Engineer: A phenylalanine sits between a glutamate and a tyrosine on a helix of our target, L-dopachrome isomerase from Protostomia. A 93-residue minibinder is modelled against that patch.

The target sequence is: MPTFVVNTNLPKDKIPPDFLQQTSAFLAKQLEKPEFYVVVRVNPDQMMITAGTNEPCAIVELHNITDGAKNKENAEAITNFIESTLAIPKSRFYVIFTNLRREDIAFQGKTFA

The starting binder is: SEDEEARERAEELLDFFLGNPGLTASDMATLLRDMIKSGIFTPEEVEELKRLLAEVEKNGEVSPDVIREVSRIGKKKAKENPKGALKLMLDLA

Structure prediction before any mutation:
Amino acid sequence: MPTFVVNTNLPKDKIPPDFLQQTSAFLAKQLEKPEFYVVVRVNPDQMMITAGTNEPCAIVELHNITDGAKNKENAEAITNFIESTLAIPKSRFYVIFTNLRREDIAFQGKTFA
Amino acid sequence: SEDEEARERAEELLDFFLGNPGLTASDMATLLRDMIKSGIFTPEEVEELKRLLAEVEKNGEVSPDVIREVSRIGKKKAKENPKGALKLMLDLA
Repeated sequence: MPTFVVNTNLPKDKIPPDFLQQTSAFLAKQLEKPEFYVVVRVNPDQMMITAGTNEPCAIVELHNITDGAKNKENAEAITNFIESTLAIPKSRFYVIFTNLRREDIAFQGKTFA
Repeated sequence: SEDEEARERAEELLDFFLGNPGLTASDMATLLRDMIKSGIFTPEEVEELKRLLAEVEKNGEVSPDVIREVSRIGKKKAKENPKGALKLMLDLA
């Protein structure tokens, strides 16, 4: 159940109109999960600072049921995807991985445990 | 029992996946690949799953016949090996 969140100080009109669709498809392919289980959220217009400046930046979060073995590979792919789609330099955002246990996420009133 | 609960949950997750009106060939192919890789199906079942996967990839869409066959194979396995079938469906999510 991949859940992906982007918080950015980019204004809404700088987010590509198809960003949600592109990101959902990218994650399904990258994570080898059905797009059916993928959720994507973007929060533009955030008050944010990184490295002491408010130039374009982001906090990127991937919450996934995983042991984290693929985080290094996924970090590279996600970083390239965000830089190319949002034009935010790789040095101005972090990718945070939350390796969910099956008991940490619920769907239709039940965990995946 | 734990086995009864596992079977019921595995079938519930399978039904939710297969009953999605927006079910795509790509998502079905992902399920079929996971079924094949899971190691819980017999050689004969694996051959049938491979044929269904080839059909989905060739046609680029999911026919009602493919849905019925995947449901039948999955539910049979959920009865025979409830914990294995549940693990498969949880890994898919």

Analyst: That is target Phe36, with Pro34 and Tyr37 nearby, and the site also takes in loop residues from Phe107 to Phe112. All the structures and binding effects here are computed, and it would take experiments to confirm them.

Engineer: What does the binder edit p.Phe16His do? Phe16, in helix 1, rests against target Gln108.

Analyst: Predicted affinity is essentially unchanged, so the starting design remains the parent, the design each edit is made in and compared with. The histidine lies against target Phe36 and Phe107 instead, perhaps trading one modest contact for another.

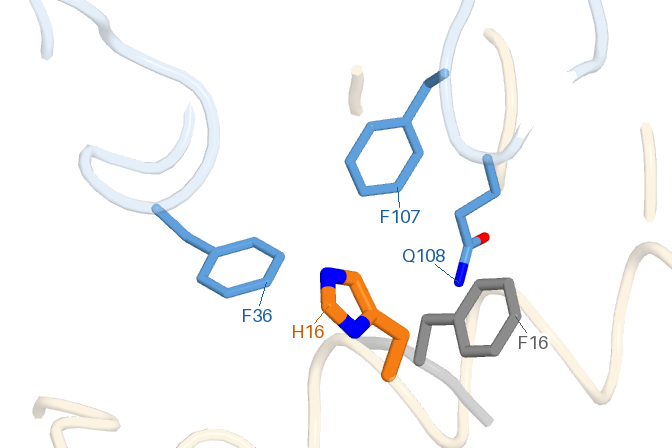
The p.Phe16His edit is shown with the old side chain in gray, the new one in orange, and target Phe36, Phe107 and Gln108 in blue. In every panel, a dashed line is a polar contact in that particular model; the discussion ignores those that don't recur across predictions.

Engineer: How about p.Pro43Lys, in helix 3? The proline has no consistent contact with the target.

Analyst: The mutant matches the parent in predicted affinity and is set aside. Lysine finds no lasting partner either, which probably explains why the added charge matters little.

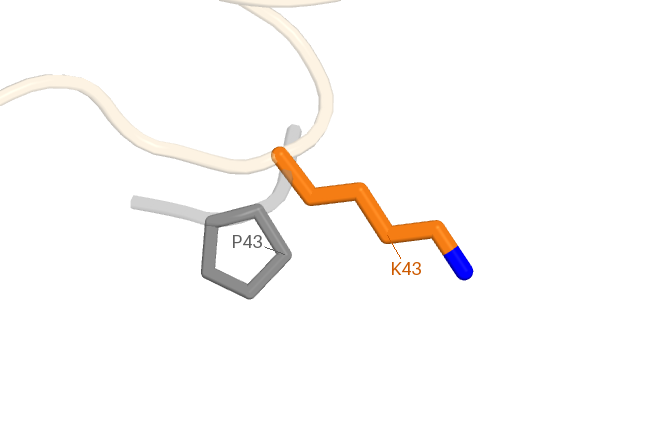
This view of p.Pro43Lys has no target residue near enough to draw.

Engineer: In helix 2, binder Asp27 touches target Pro34 and hydrogen-bonds to the backbone of Glu35 and Phe36. What happens with p.Asp27Ser?

Analyst: Predicted affinity falls, and Asp27 stays. The mutant cannot be placed reliably on the target. A carboxylate suits backbone amides exposed at the start of a helix, and the shorter, neutral serine may be unable to take over that role.

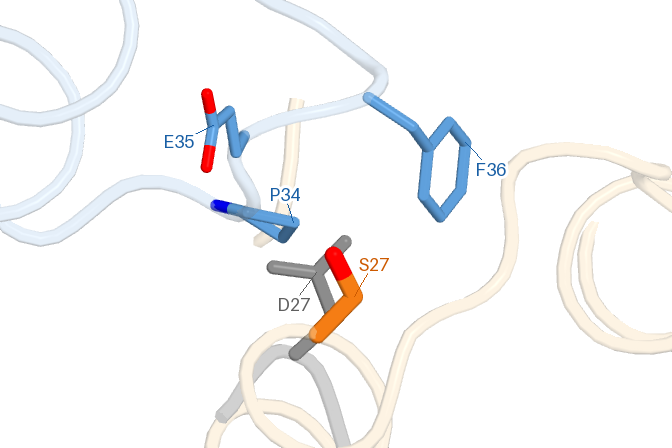
The p.Asp27Ser edit appears with target Pro34, Glu35 and Phe36.

Engineer: And p.Phe16Asp, putting an acid where the ring meets target Gln108?

Analyst: There is no real change in predicted affinity, and the parent stands. Aspartate hydrogen-bonds to Gln108, which may just offset the packing that is lost.

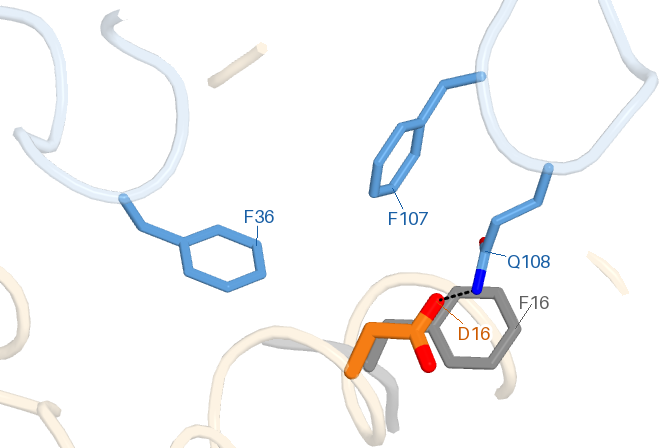
Target Phe36, Phe107 and Gln108 are drawn around p.Phe16Asp.

Engineer: What about p.Phe16Arg, replacing that same ring beside target Gln108 with a positive charge?

Analyst: Predicted affinity again holds level, so Phe16 remains. Arginine lies along Gln108 and hydrogen-bonds to it, while binder Arg9 stops packing against target Lys110 and bonds to the backbone of target Thr111. Since either charge is tolerated, electrostatics seems unimportant at position 16.

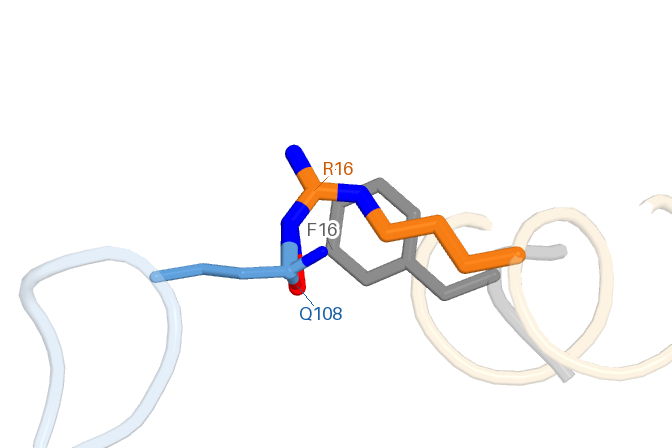
The p.Phe16Arg edit is shown beside target Gln108.

Engineer: In the parent, Arg9 of helix 1 lies against target Lys110, bringing like charges together. How does p.Arg9Trp fare?

Analyst: Predicted affinity rises, and this mutant becomes the parent. Tryptophan keeps the contact with Lys110, although binder Leu90 loses a backbone hydrogen bond to target Arg102. The gain likely comes from removing repulsion while offering the lysine's hydrocarbon stem a broad ring to rest on.

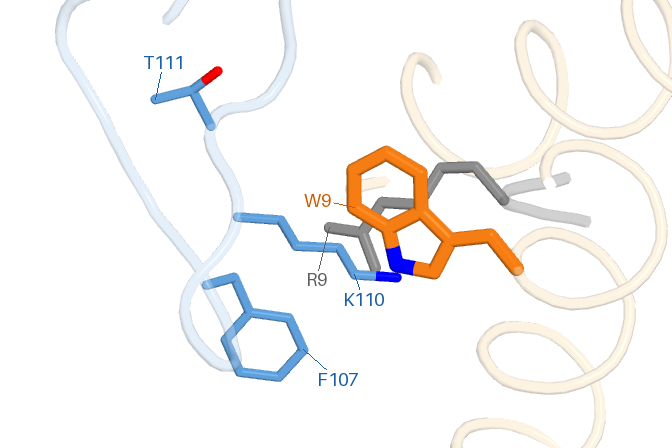
Target Phe107, Lys110 and Thr111 accompany p.Arg9Trp.

Engineer: Binder Leu92, in helix 5, nestles against target Pro34 and Tyr37. What comes of p.Leu92Val?

Analyst: It leaves predicted affinity about where it was and is not carried forward. Valine reaches both residues, though binder Phe17 loses contact with target Phe36. A smaller hydrophobic side chain appears sufficient here.

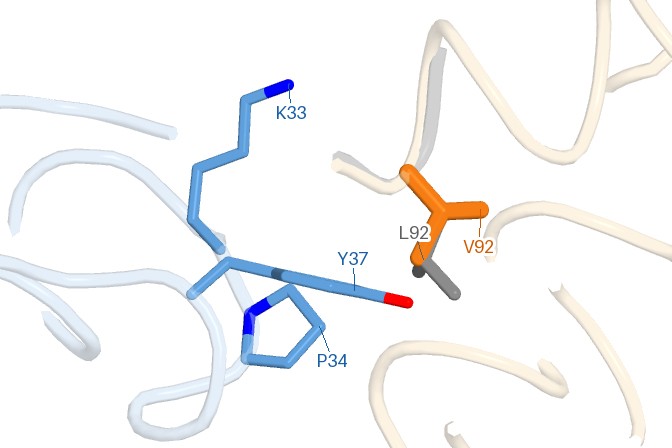
The p.Leu92Val edit is pictured with target Lys33, Pro34 and Tyr37.

Engineer: Asn20 sits in a binder loop, touching target Phe36. What does p.Asn20Thr give?

Analyst: A large fall in predicted affinity, so the parent keeps Asn20. No dependable bound arrangement emerges. Threonine's branching near the backbone might distort the loop, but the original contact alone does not explain so large a loss.

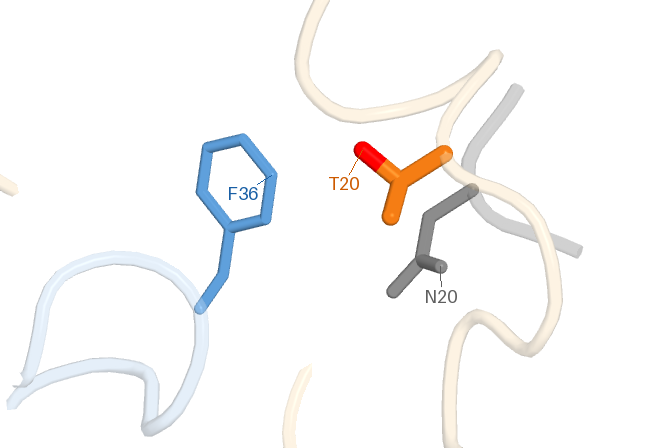
Target Phe36 is drawn next to p.Asn20Thr.

Engineer: Consider p.Asp27Glu. The binder's aspartate now touches target Pro34 and Glu35, and still bonds to the backbone of Glu35 and Phe36.

Analyst: Predicted affinity falls steeply, and the edit is dropped. The mutant's position on the target is uncertain. Glutamate preserves the charge but adds a methylene, which suggests that the carboxylate's exact placement matters.

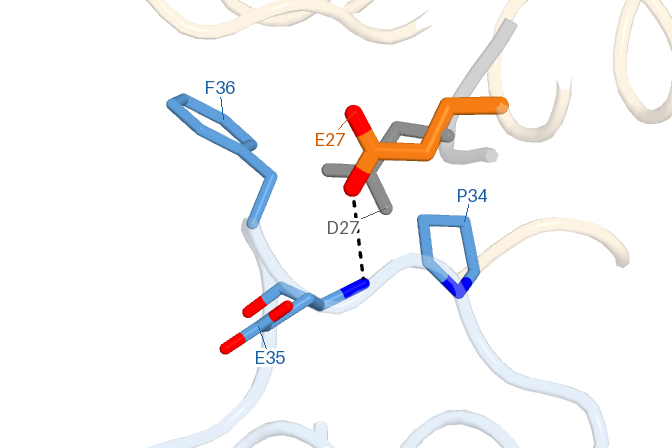
The p.Asp27Glu edit is seen alongside target Pro34, Glu35 and Phe36.

Engineer: The binder's C-terminal Ala93 touches target Tyr37 and Phe112, and shares a backbone-to-backbone hydrogen bond with target Met1. What about p.Ala93Met?

Analyst: Here predicted affinity rises sharply, and Met93 joins Trp9 in the parent. Methionine keeps those contacts and also reaches target Phe107, while binder Trp9 gains a hydrogen bond to target Gln108. The long, flexible side chain probably fills space among the aromatic rings that alanine leaves empty.

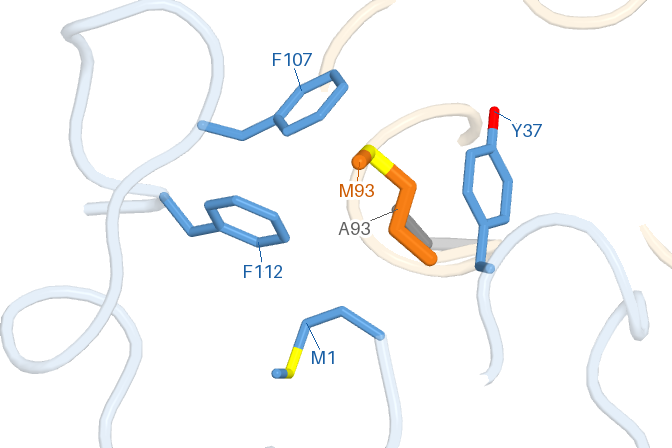
Target Met1, Tyr37, Phe107 and Phe112 are shown with p.Ala93Met.

Engineer: With binder Met93 among target Tyr37, Phe107 and Phe112, and its backbone bonded to Met1, what follows from p.Met93Trp?

Analyst: Predicted affinity falls a long way, so methionine is retained. There is no trustworthy model of this mutant's contacts. The rigid indole is plausibly too bulky for a recess that methionine can bend into.

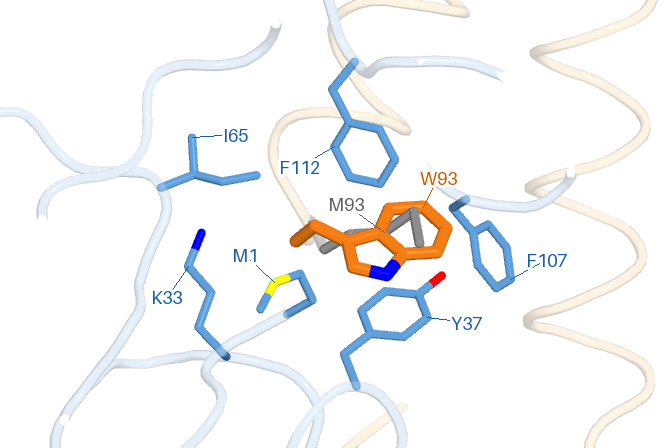
The p.Met93Trp edit appears among target Met1, Lys33, Tyr37, Ile65, Phe107 and Phe112.

Engineer: Binder Asp91, in helix 5, has a salt bridge with target Arg102 and a backbone hydrogen bond to target Lys33. How does p.Asp91Glu compare?

Analyst: Its predicted affinity falls below the parent's, and Asp91 stays. Both interactions survive, so the contacts do not account for the loss. A longer side chain may cost more to hold in place.

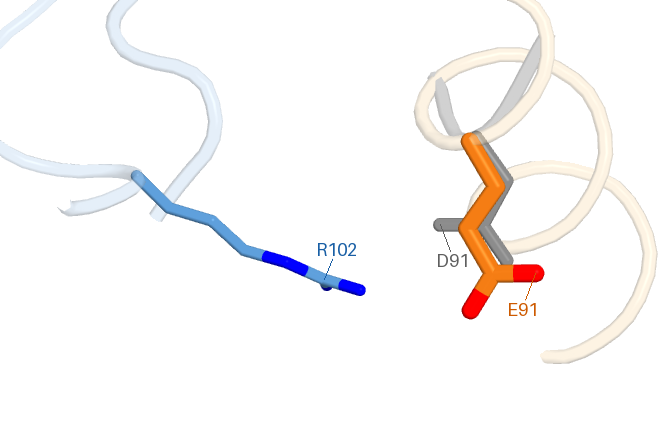
Target Arg102 is pictured beside p.Asp91Glu.

Engineer: Next door, binder Leu90 leans on target Phe112. What is the effect of p.Leu90Asn?

Analyst: Predicted affinity falls, leaving the parent as it is. Asparagine still touches Phe112 and hydrogen-bonds to its backbone, while binder Trp9 swaps its hydrogen bond to target Gln108 for simple packing. The new bond apparently fails to make up for leucine's nonpolar fit against the ring.

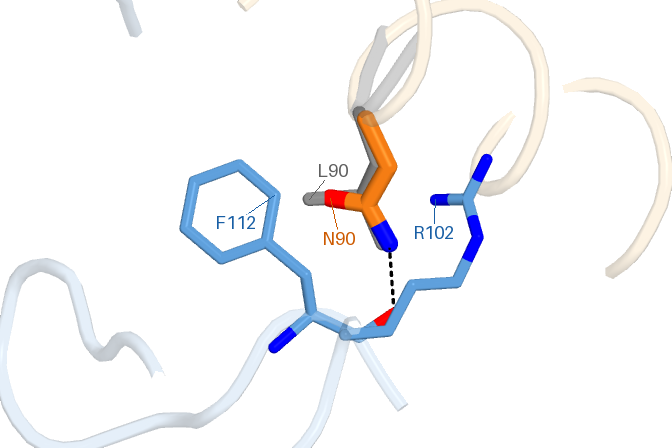
The p.Leu90Asn edit is drawn with target Arg102 and Phe112.

Engineer: Binder Asp34, in helix 2, has no stable partner on the target. What happens with p.Asp34Tyr?

Analyst: This edit brings a rise in predicted affinity, so the parent now carries Trp9, Tyr34 and Met93. Tyrosine hydrogen-bonds to the backbone of target Glu32. Its reach likely helps, as might removing a negative charge near that glutamate.

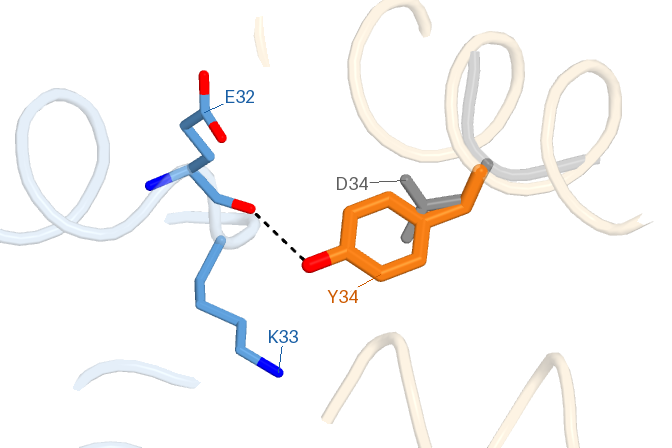
Target Glu32 and Lys33 appear with p.Asp34Tyr.

Engineer: In this parent, Phe16 lies against target Phe36, Tyr37 and Phe107. Where does p.Phe16Ile leave us?

Analyst: At much the same predicted affinity, with Phe16 kept. Of those rings, isoleucine touches only Phe36, and binder Glu12 gains a hydrogen bond to target Gln108. That may compensate, though all the substitutions at position 16 suggest a tolerant spot.

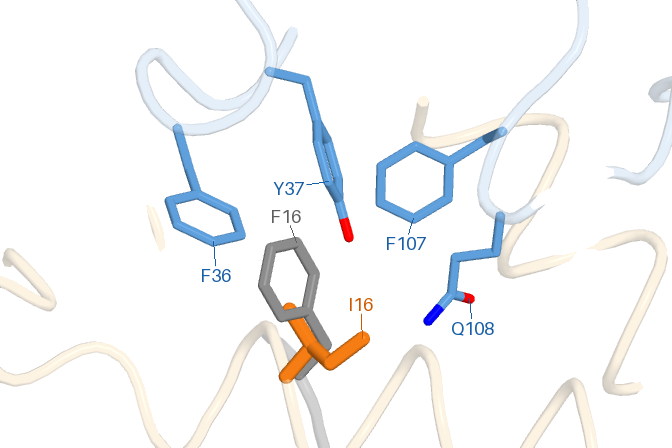
The p.Phe16Ile edit is shown with target Phe36, Tyr37, Phe107 and Gln108.

Engineer: What does p.Asp27Glu do in the current parent? Asp27 still touches target Pro34 and Glu35 and bonds to the backbone of Glu35 and Phe36.

Analyst: Once more predicted affinity falls heavily, and aspartate stays. This time the glutamate can be placed: it keeps Pro34 and the bond to Phe36, but loses both packing and hydrogen bonding with Glu35. That supports the idea that the extra length misaligns the carboxylate.

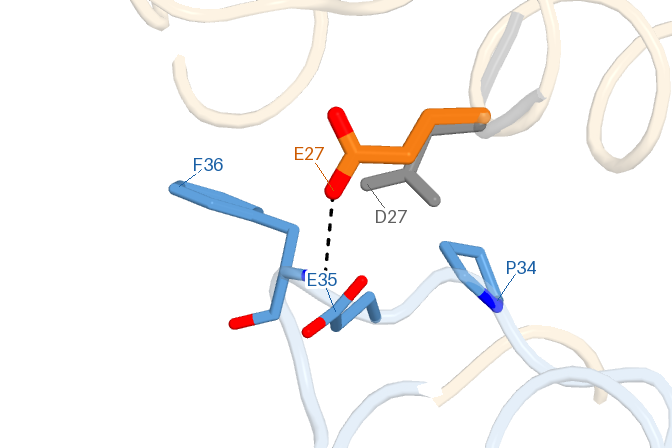
Target Pro34, Glu35 and Phe36 are drawn near p.Asp27Glu.

Engineer: Binder Leu13, in helix 1, contacts target Phe107. How about p.Leu13Phe?

Analyst: Predicted affinity hardly moves, and the edit is left out. The ring touches target Phe107, Gln108 and Lys110. Binder Trp9 also gains packing with target Gln108, and binder Leu86 with target Lys110. Why the broader contact brings no benefit is unclear, though those flexible polar side chains may offer little hydrophobic burial.

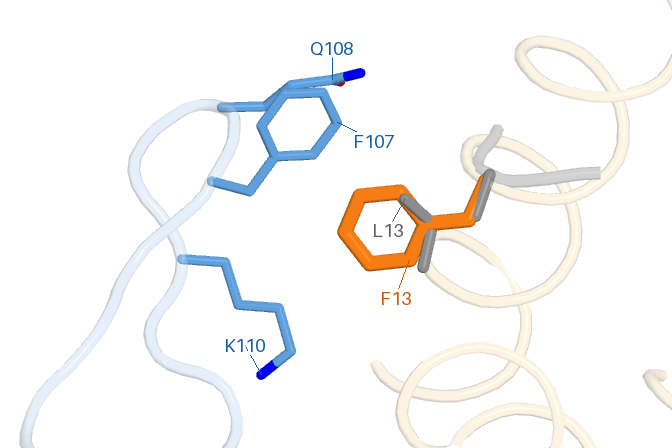
The p.Leu13Phe edit is seen with target Phe107, Gln108 and Lys110.

Engineer: And p.Leu90Trp, at the binder leucine resting on target Phe112?

Analyst: The mutant's predicted affinity falls, so Leu90 remains. Tryptophan spreads over target Arg102, Phe112 and Ala113. Taken with the asparagine mutant, this suggests that a moderate nonpolar shape matters more here than added contact.

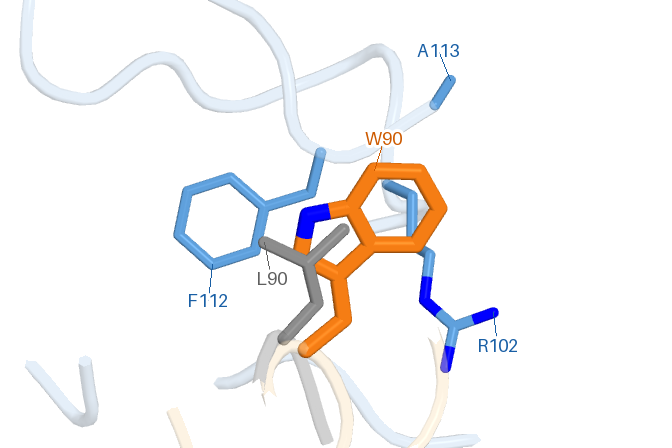
Target Arg102, Phe112 and Ala113 accompany p.Leu90Trp.

Engineer: Binder Phe17, in helix 1, sits against target Pro34, Phe36 and Tyr37. What does p.Phe17Gln do?

Analyst: Predicted affinity falls greatly, and the parent keeps Phe17. Glutamine still meets Phe36 and Tyr37, and hydrogen-bonds to Tyr37, but loses Pro34. A polar amide is probably a poor replacement for a ring covering this hydrophobic patch.

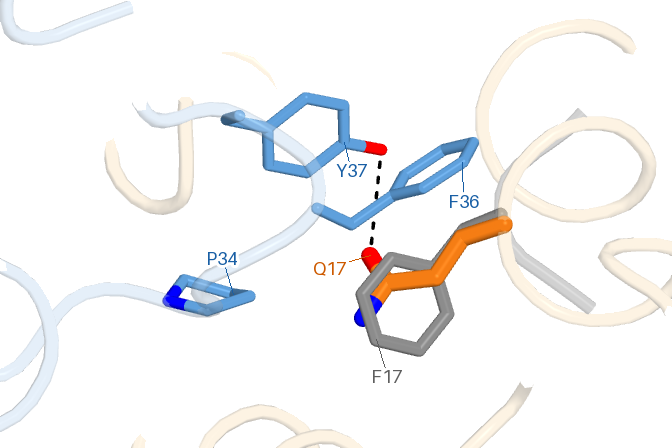
The p.Phe17Gln edit is pictured with target Pro34, Phe36 and Tyr37.

Engineer: Which design comes out best overall?

Analyst: The one combining p.Arg9Trp, p.Asp34Tyr and p.Ala93Met. Its predicted affinity is far above the starting design's, and its interface is modelled with confidence.

Its sequence is: SEDEEAREWAEELLDFFLGNPGLTASDMATLLRYMIKSGIFTPEEVEELKRLLAEVEKNGEVSPDVIREVSRIGKKKAKENPKGALKLMLDLM

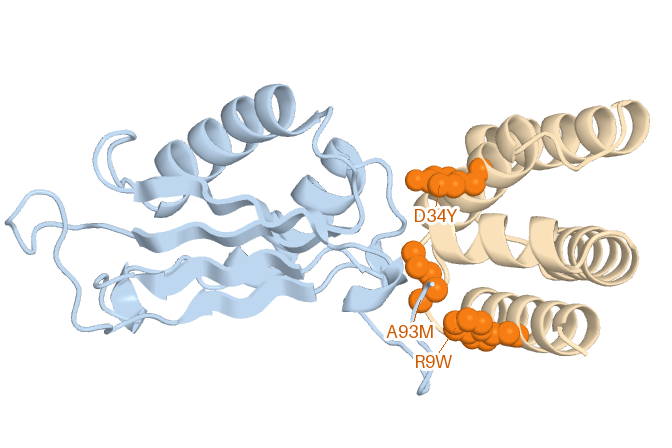
The whole final complex shows the target in pale blue and the binder in pale orange, with side chains that differ from the start as orange spheres.

Engineer: So what does this target want from a binder?

Analyst: The predictions favor well-fitted nonpolar cover for its proline and aromatic rings. Binder Phe17 and Leu92 cover target Pro34 and Tyr37, binder Leu90 meets target Phe112, and a flexible methionine at binder position 93 reaches among target Tyr37, Phe107 and Phe112. They also favor aspartate at binder position 27, bonded to the backbone of target Glu35 and Phe36, and keeping binder Asn20 and Asp91. Neutral aromatics do well at binder position 9, facing target Lys110, and at 34, reaching the backbone of target Glu32.

Binder position 16 accepts varied chemistry, and the edits at 13, 43 and 92 make little predicted difference. The predictions argue against a positive charge at 9, threonine at 20, serine at 27, longer acids at 27 or 91, polar amides at 17 or 90, and tryptophan at 90 or 93. An extra contact or hydrogen bond is not expected to help unless the side chain's size and polarity also suit its surroundings.